# A helical minibinder at a hydrophobic site on a bacterial protein

A lone tyrosine stands among the leucines, methionines and other mostly nonpolar side chains of this binding site. The target is a water stress and hypersensitive response domain-containing protein from Gammaproteobacteria, and the binder is a miniprotein of 63 residues.

Target sequence: MDLDHADPSSSQPPVRPRLRDRLRDRGIGLVRRFIKTPDISITDLKLRQMSLMEQRGALSIRLHNPNRIALGVRAFRYRVEMSGQRFAKGQAEEPFRIPARDATTFDVDVRLSMLKLAGSLVSALLAPRPTLQYRITGEIELALPWLPPIPFSHTGQVDLERLGERR

Starting binder: MDLTVNISDATVRRVVRRARRRGRRRARRAGRYQPPDVLSPEAVIEAIIELFFIFPDELAKAA

Here is the predicted structure of the unmutated complex.
């Protein structure tokens, strides 16, 4: 009886990760070069509750995995700053997987501060160029035990003059 | 006293749809392709700012 076939469970701790004592730093660097970061896009914004003291909503986030292997995501976190002040933050509540060359959509909780937004808007409107600078930072933690969290960031600005013209 | 206002789903969707269109026009002018169902980070922030200005009007209607 010839039942020589690979055990699926035998693929956990392969011999190469066992070389981690000598190749860990170099191996991690090589994996980061060949594993492409998932593409992040926002597909929706929902508002659940709005009051003077508390604003809660959800962002629908789509992560696209351009890699040929499925990726586990252990954690996804983000923060938004406007004019140097933290305005919003959120995170995925549970780990999830992104199939190879496919996308996964999930909602993240959003907590907003309208008081901080109002302060930032007043400051920006008093400036000679009424723009609002923003910065989004976060981390994606993949389910690859030797890979540190992958940071992401995005900076931009909103032209408040154009936005107000639609009144 | 904390006052809660329910902005209608239709209003939120309209604001988001407008922001999505602005984002697509912005990407086109910059020579970038943006899928039609994507909402750029700038567009999200614009939508939030627009909803902030709608809040006082919705509060007045609820009173």

The binder's second helix lies against the target's strands and helices, while two binder loops pair with strand edges. All structures and changes in binding described here come from computation, not measurement. Each variant is made from the best design so far, the incumbent, and compared with it. Residues belong to the binder unless marked as the target's.

(1) Annotation for V12M, A47E and F55N together: predicted to be strongly affinity-reducing. In the incumbent, V12 of the first helix rests on target L47. In the second helix, A47 grazes target L45 and F55 covers target M50, S51 and L52. The variant has no reliable bound structure. Adding a charge and an amide to this oily surface may be costly, but the substitutions cannot be judged separately here.

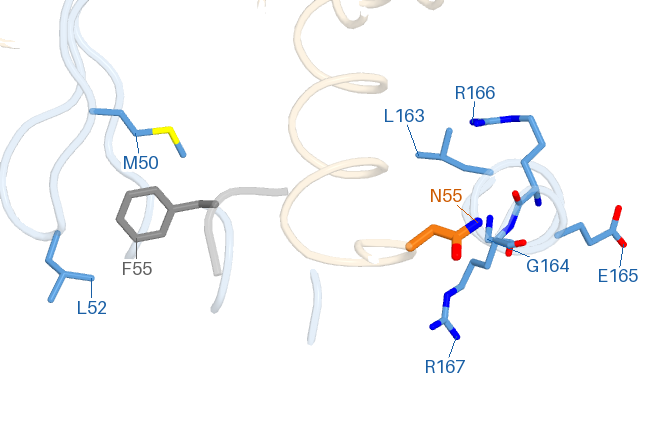
F55N with target M50, L52 and L163, the old side chain in gray, the new one in orange and target residues in blue. Dashes in these pictures mark polar contacts in a single prediction; the text follows the consensus of the predictions, so the two can differ.

(2) As far as binding the target goes, E46D is predicted to be highly detrimental. E46, in the second helix, leans on target V158, and no dependable placement emerges for its replacement. Aspartate keeps the charge but is a methylene shorter and less suited to a helix, so reach or helix stability may be at issue.

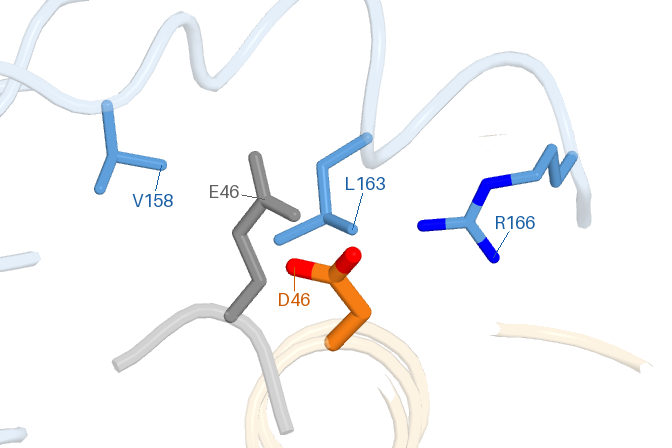
E46D with target V158, L163 and R166.

(3) With R22N, A47V and F55W, the binder is expected to bind much less tightly. The variant removes a first-helix charge near target R166, enlarges the side chain beside target L45, and substitutes a bulkier ring at target M50 and L52. Its position on the target becomes uncertain. Crowding could outweigh any relief of repulsion, though no one substitution can be blamed.

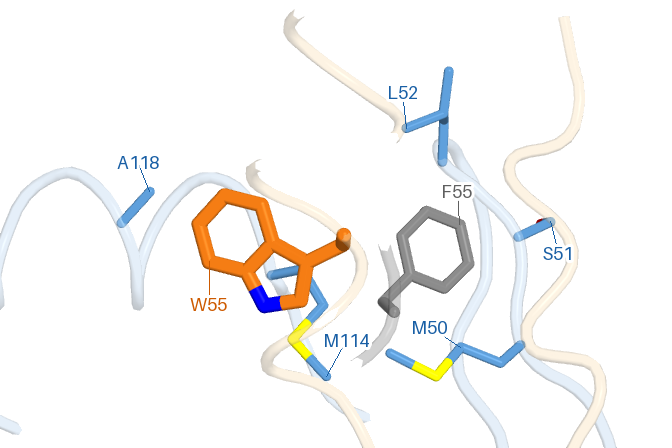
F55W with target M50, S51 and L52.

(4) Annotation for D2E: strongly affinity-reducing in the prediction. D2, in the N-terminal loop, hydrogen-bonds to target S51 and lies against target M53. A longer side chain might misplace the carboxylate, but the variant gives no trustworthy complex in which to check. So large a response to so small a change suggests that the starting arrangement is easily upset.

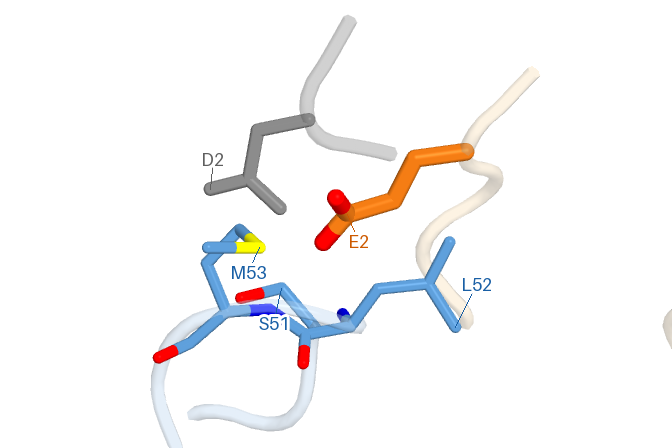
D2E with target S51, L52 and M53.

(5) For binding, R20M is computed to be very detrimental. R20 reaches from the first helix to hydrogen-bond with the backbone of target T43. Methionine is also long and flexible but has no side-chain donor, and the loss of that tether may explain why the binder finds no definite position.

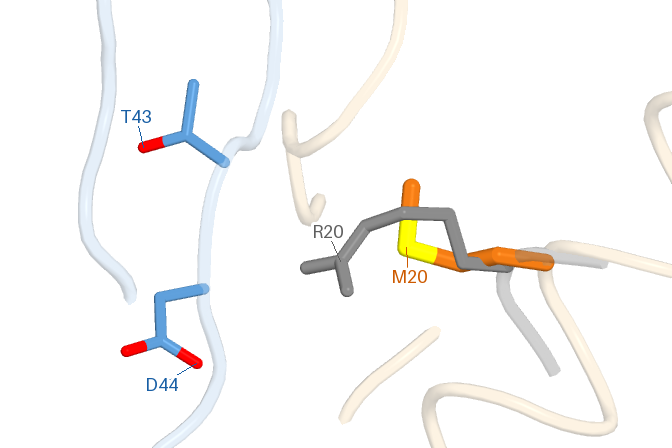
R20M with target T43 and D44.

(6) With F55N alone, binding is expected to be far weaker. The phenyl ring that covers target M50, S51 and L52 becomes a small polar amide, and the bound arrangement is again unresolved. Lost nonpolar burial is the likely cause. This substitution could by itself account for variant 1, so that result says little about V12M or A47E.

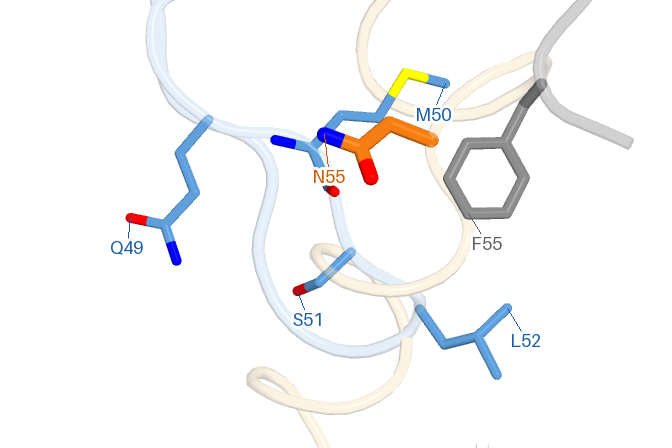
F55N with target Q49, M50, S51 and L52.

(7) Annotation for R18M: predicted to reduce affinity sharply. R18, in the first helix, sits near the positive charge of target R166, so a neutral replacement ought to ease repulsion. Yet the variant has no convincing placement, and the contacts do not explain why.

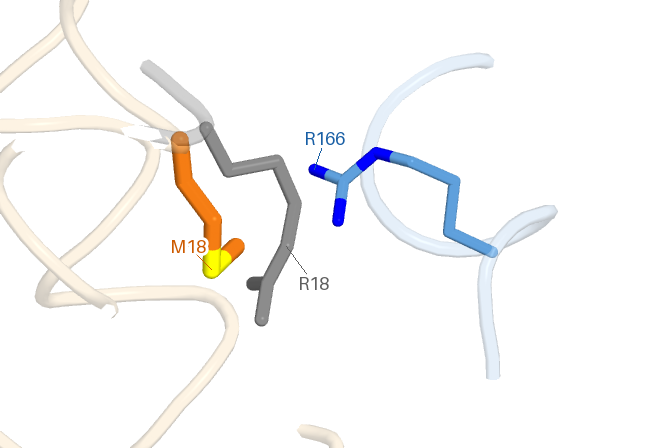
R18M with target R166.

(8) As far as predicted binding goes, V5T is beneficial. Position 5, in the N-terminal loop, forms a main-chain hydrogen bond with target M50 as either valine or threonine. Both are β-branched and suit an extended backbone. Elsewhere, D2 loses its packing on target M53 and E42 its packing on target Y134, so the contacts leave the gain unexplained. This variant becomes the incumbent.

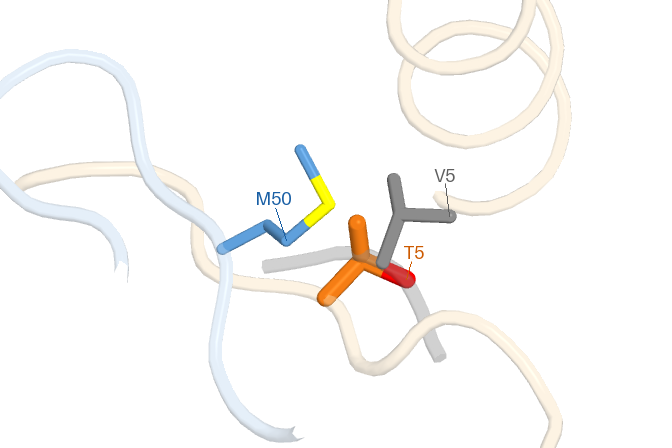
V5T with target M50.

(9) With T5F, I49Y and L51G, the binder is expected to bind far less tightly. T5 pairs with target M50, while in the second helix I49 fits against target L121 and L163, and L51 against target L47. No reliable complex results. Tyrosine may crowd the leucines, and glycine both removes packing surface and tends to loosen a helix, but their shares are unknown.

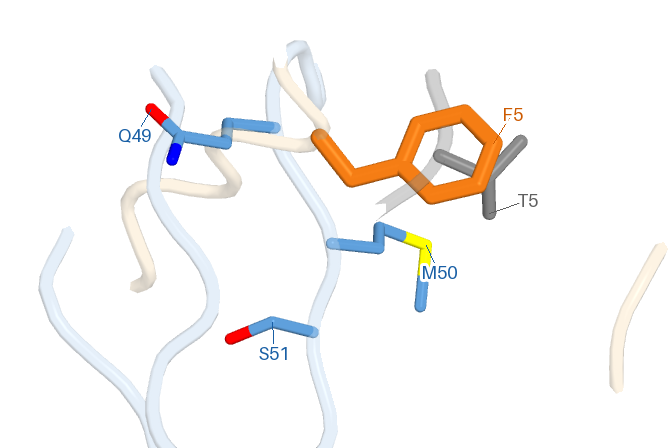
T5F with target Q49, M50 and S51.

(10) Annotation for E46A: computed to be strongly affinity-reducing. In this incumbent E46 lies across target V158 and L163; with alanine, the binder's placement is doubtful. Alanine favors helices, so lost helix stability is a poor common explanation for this result and E46D. Both shorten the side chain, which suggests that its reach matters.

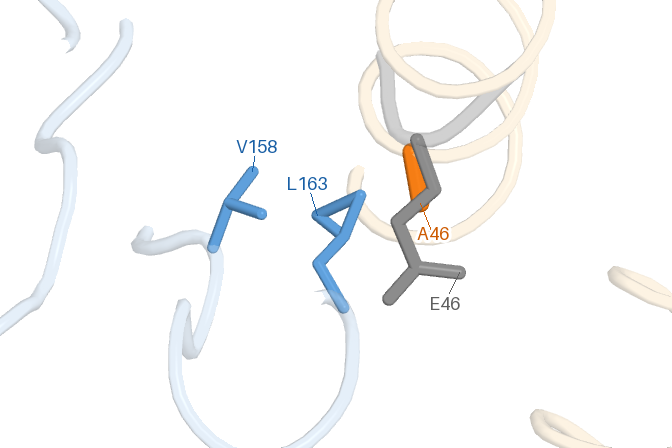
E46A with target V158 and L163.

(11) Where binding is concerned, V38Q, I48L and I49Y are together predicted to be highly detrimental. Loop residue V38 rests on target S41, I48 of the second helix on target F87 and L112, and I49 on target L121 and L163. The variant cannot be placed with any assurance. I49Y recurs from variant 9 and may fit these leucines poorly, but it is never tested alone.

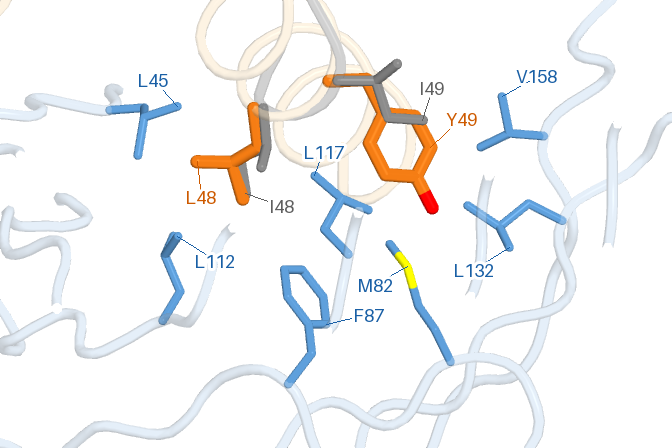
I49Y and I48L with target F87, L112, L117 and L132.

(12) With R22K, E46Y and E50K, much weaker binding is expected. Lysine keeps the positive charge near target R166, tyrosine replaces the glutamate on target V158 and L163, and E50, in the second helix, has no persistent partner to lose. The geometry of the complex is uncertain. Removing both acids makes an arginine-rich binder more positive still, which may be unfavorable near the target's basic C-terminus.

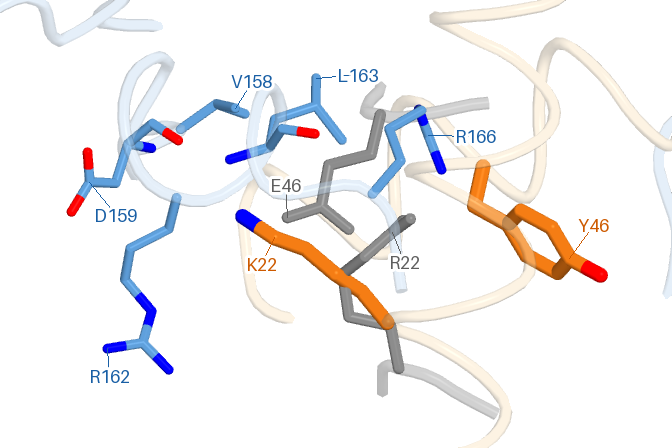
R22K and E46Y with target V158, R162, L163 and R166.

(13) Annotation for L3M, T4L and V44L: affinity-reducing, by prediction. In the N-terminal loop, M3 gives up the slight contact of L3 with target M50 to L52, and L4 only brushes target Q49, where T4 was seated. In the second helix, L44 keeps target L59 but trades target I42 for L45. I49 gains target L132, while V38 leaves target S41 and I48 leaves target L112. T5 also loses its main-chain bond to target M50, so a loosened strand pairing may contribute.

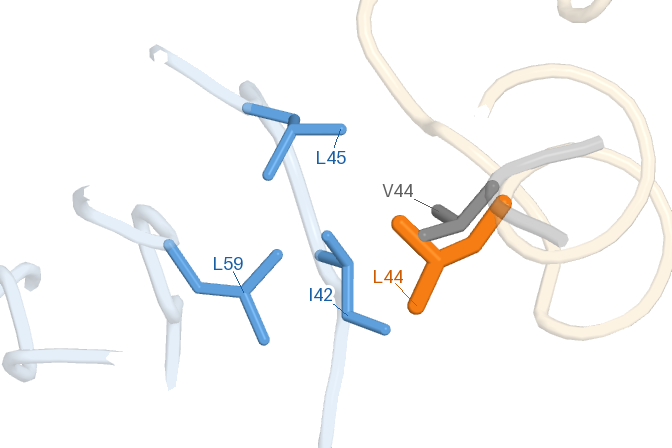
V44L with target I42, L45 and L59.

(14) As far as binding goes, the combination of M1L, T5V and P56M is predicted to be beneficial. Position 5 returns to valine and keeps its bond to target M50. Positions 1 and 56 make no lasting target contact before or after, and T4 and V38 lose their packing on target Q49 and S41. The contacts thus offer no explanation. Replacing a proline might steady the second helix, but that effect is not isolated. All three substitutions pass into the new incumbent.

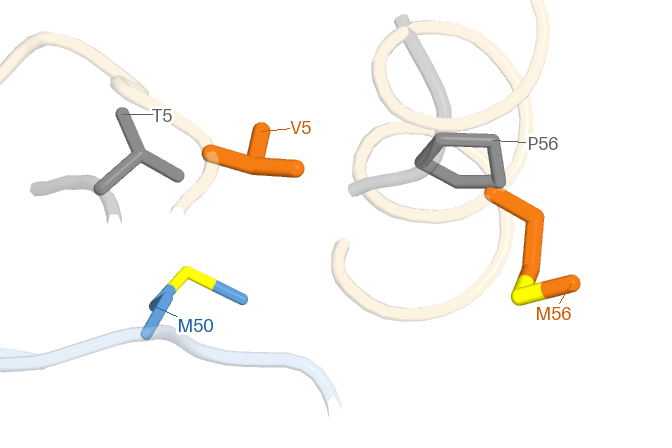
T5V and P56M with target M50.

(15) With L39W, E42R and F52M, the binder is expected to bind much more weakly. Loop residue L39 pairs its backbone with target I42 and packs on target I42 and D44. In the second helix, the backbone of E42 bonds to target Y134, and F52 nestles among target M114, L117, A118 and L121. The variant has no well-defined complex. Added bulk, reversed charge and loss of the ring are all plausible causes.

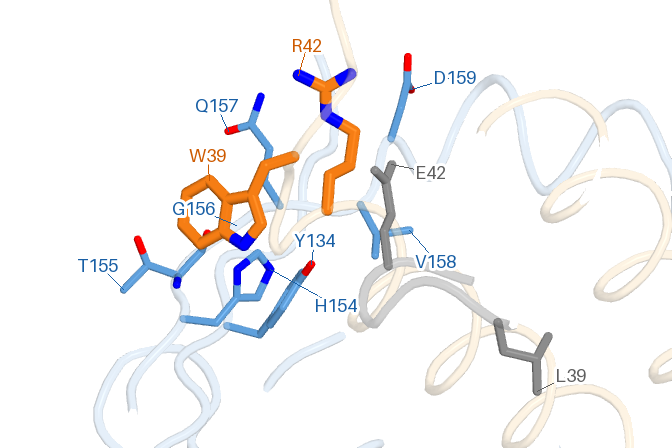
L39W and E42R with target Y134, H154 and V158.

(16) Annotation for R13E: predicted to be about affinity-neutral. Neither side chain at this first-helix position holds a contact with the target, which probably explains why a charge reversal is tolerated. R18 comes near target R166, with no evident net cost. The incumbent stays.

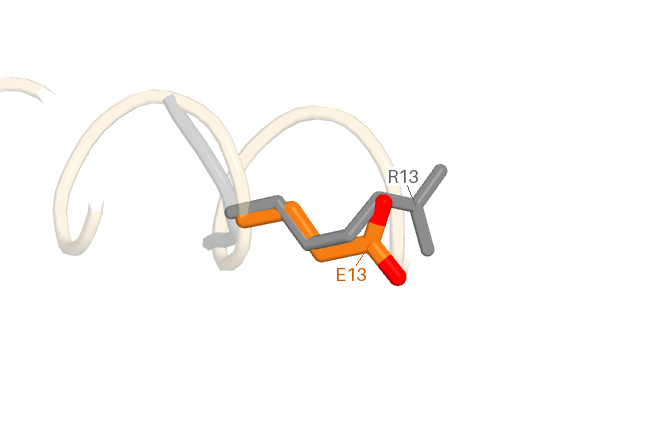
R13E, with no target residue near enough to be drawn.

(17) For target binding, E50D, L51R and L59Y are jointly computed to be detrimental. E50 now rests on target L163, which the shorter aspartate scarcely reaches. R51 keeps target L47 and adds M50, but brings a charge to nonpolar neighbors. Y59, later in the same helix, loses a faint contact with target L52. I7 gains packing and a main-chain bond with target R48, and P41 meets target Y134. These gains apparently fail to offset the loss of the E42 bond to target Y134, of I49 packing on target L121 and of F52 packing on target L117.

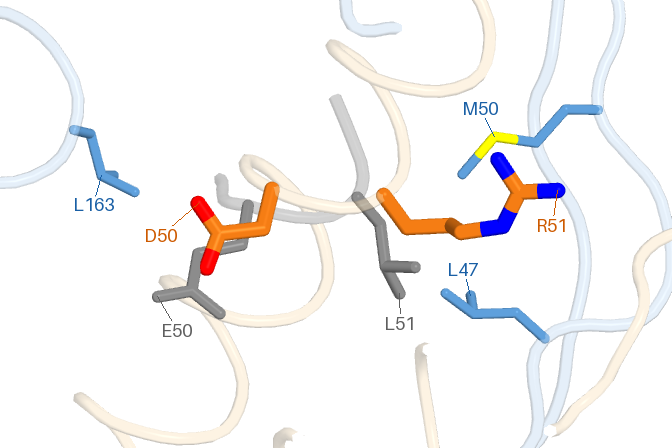
L51R and E50D with target L47, M50 and L163.

(18) With R22L, V38W and P41H, far looser binding is expected. R22 lies near target R166, V38 skims target S41, I42 and R62, and P41, at the start of the second helix, rests on target H154. No credible placement emerges. Two larger rings where the loop enters the helix may be hard to accommodate, although neither is tested separately.

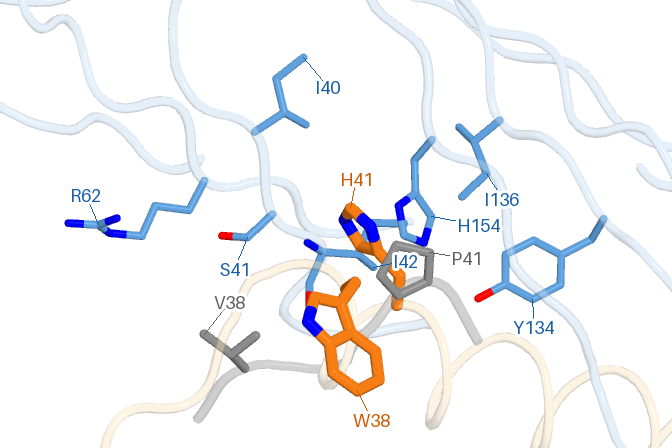
P41H and V38W with target S41, R62, Y134 and H154.

(19) Annotation for E46L, A47Y and L51M: predicted to be strongly affinity-reducing. L46 keeps target V158 and L163, Y47 packs on target L45 and L47 where alanine hardly reached, and M51 adds target M50 to L47. P41 also meets target Y134. However, V16 loses target L45 and E42 loses its bond to target Y134. The tyrosine may displace the first helix from its seat; in any case, more nonpolar contact does not ensure a better prediction.

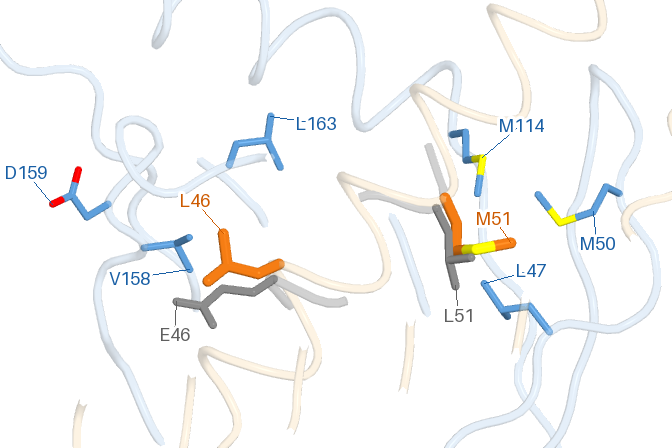
E46L and L51M with target L47, M50, V158 and L163.

The best design overall is variant 14: LDLTVNISDATVRRVVRRARRRGRRRARRAGRYQPPDVLSPEAVIEAIIELFFIFMDELAKAA

It has a confidently modelled interface and is predicted to bind far better than the starting design. Since position 5 has reverted, it differs only by M1L and P56M, neither of which steadily touches the target.

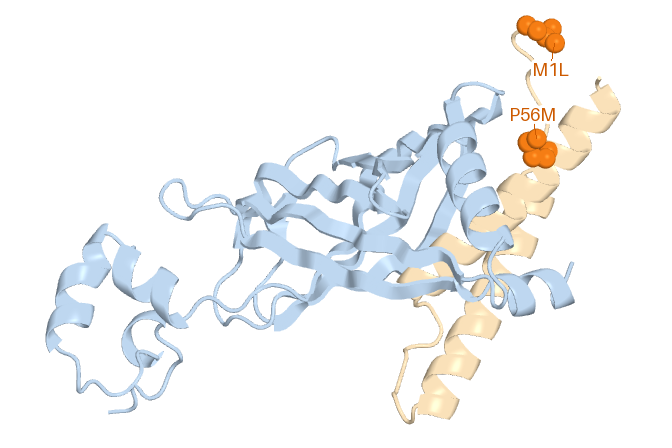
The final complex, with the target in pale blue, the binder in pale orange and side chains that differ from the start as orange spheres.

The predictions favor a nonpolar face on the second helix: I45 against target M82, F87, Y134 and V158, I48 against target L112, I49 against target L121, L132 and L163, and F52 among target M114, L117, A118 and L121. These assignments rest mainly on the modelled contacts. Single substitutions give firmer support to phenylalanine over a small polar residue at 55, beside target M50 and L52, and to the full length of glutamate at 46, across target V158 and L163.

Around this core, the preferred design has main-chain bonds from L3, V5 and L39 to target L52, M50 and I42, and from E42 to target Y134. D37 forms a salt bridge with target R62, and R20 supplies a donor to the backbone of target T43. Position 5 accepts a small β-branched residue, and position 13 tolerates either charge. The predictions disfavor shortening E46, replacing R18 or R20 with methionine, lengthening D2, and combinations that add bulky rings to the interface or gain packing at the expense of these backbone bonds.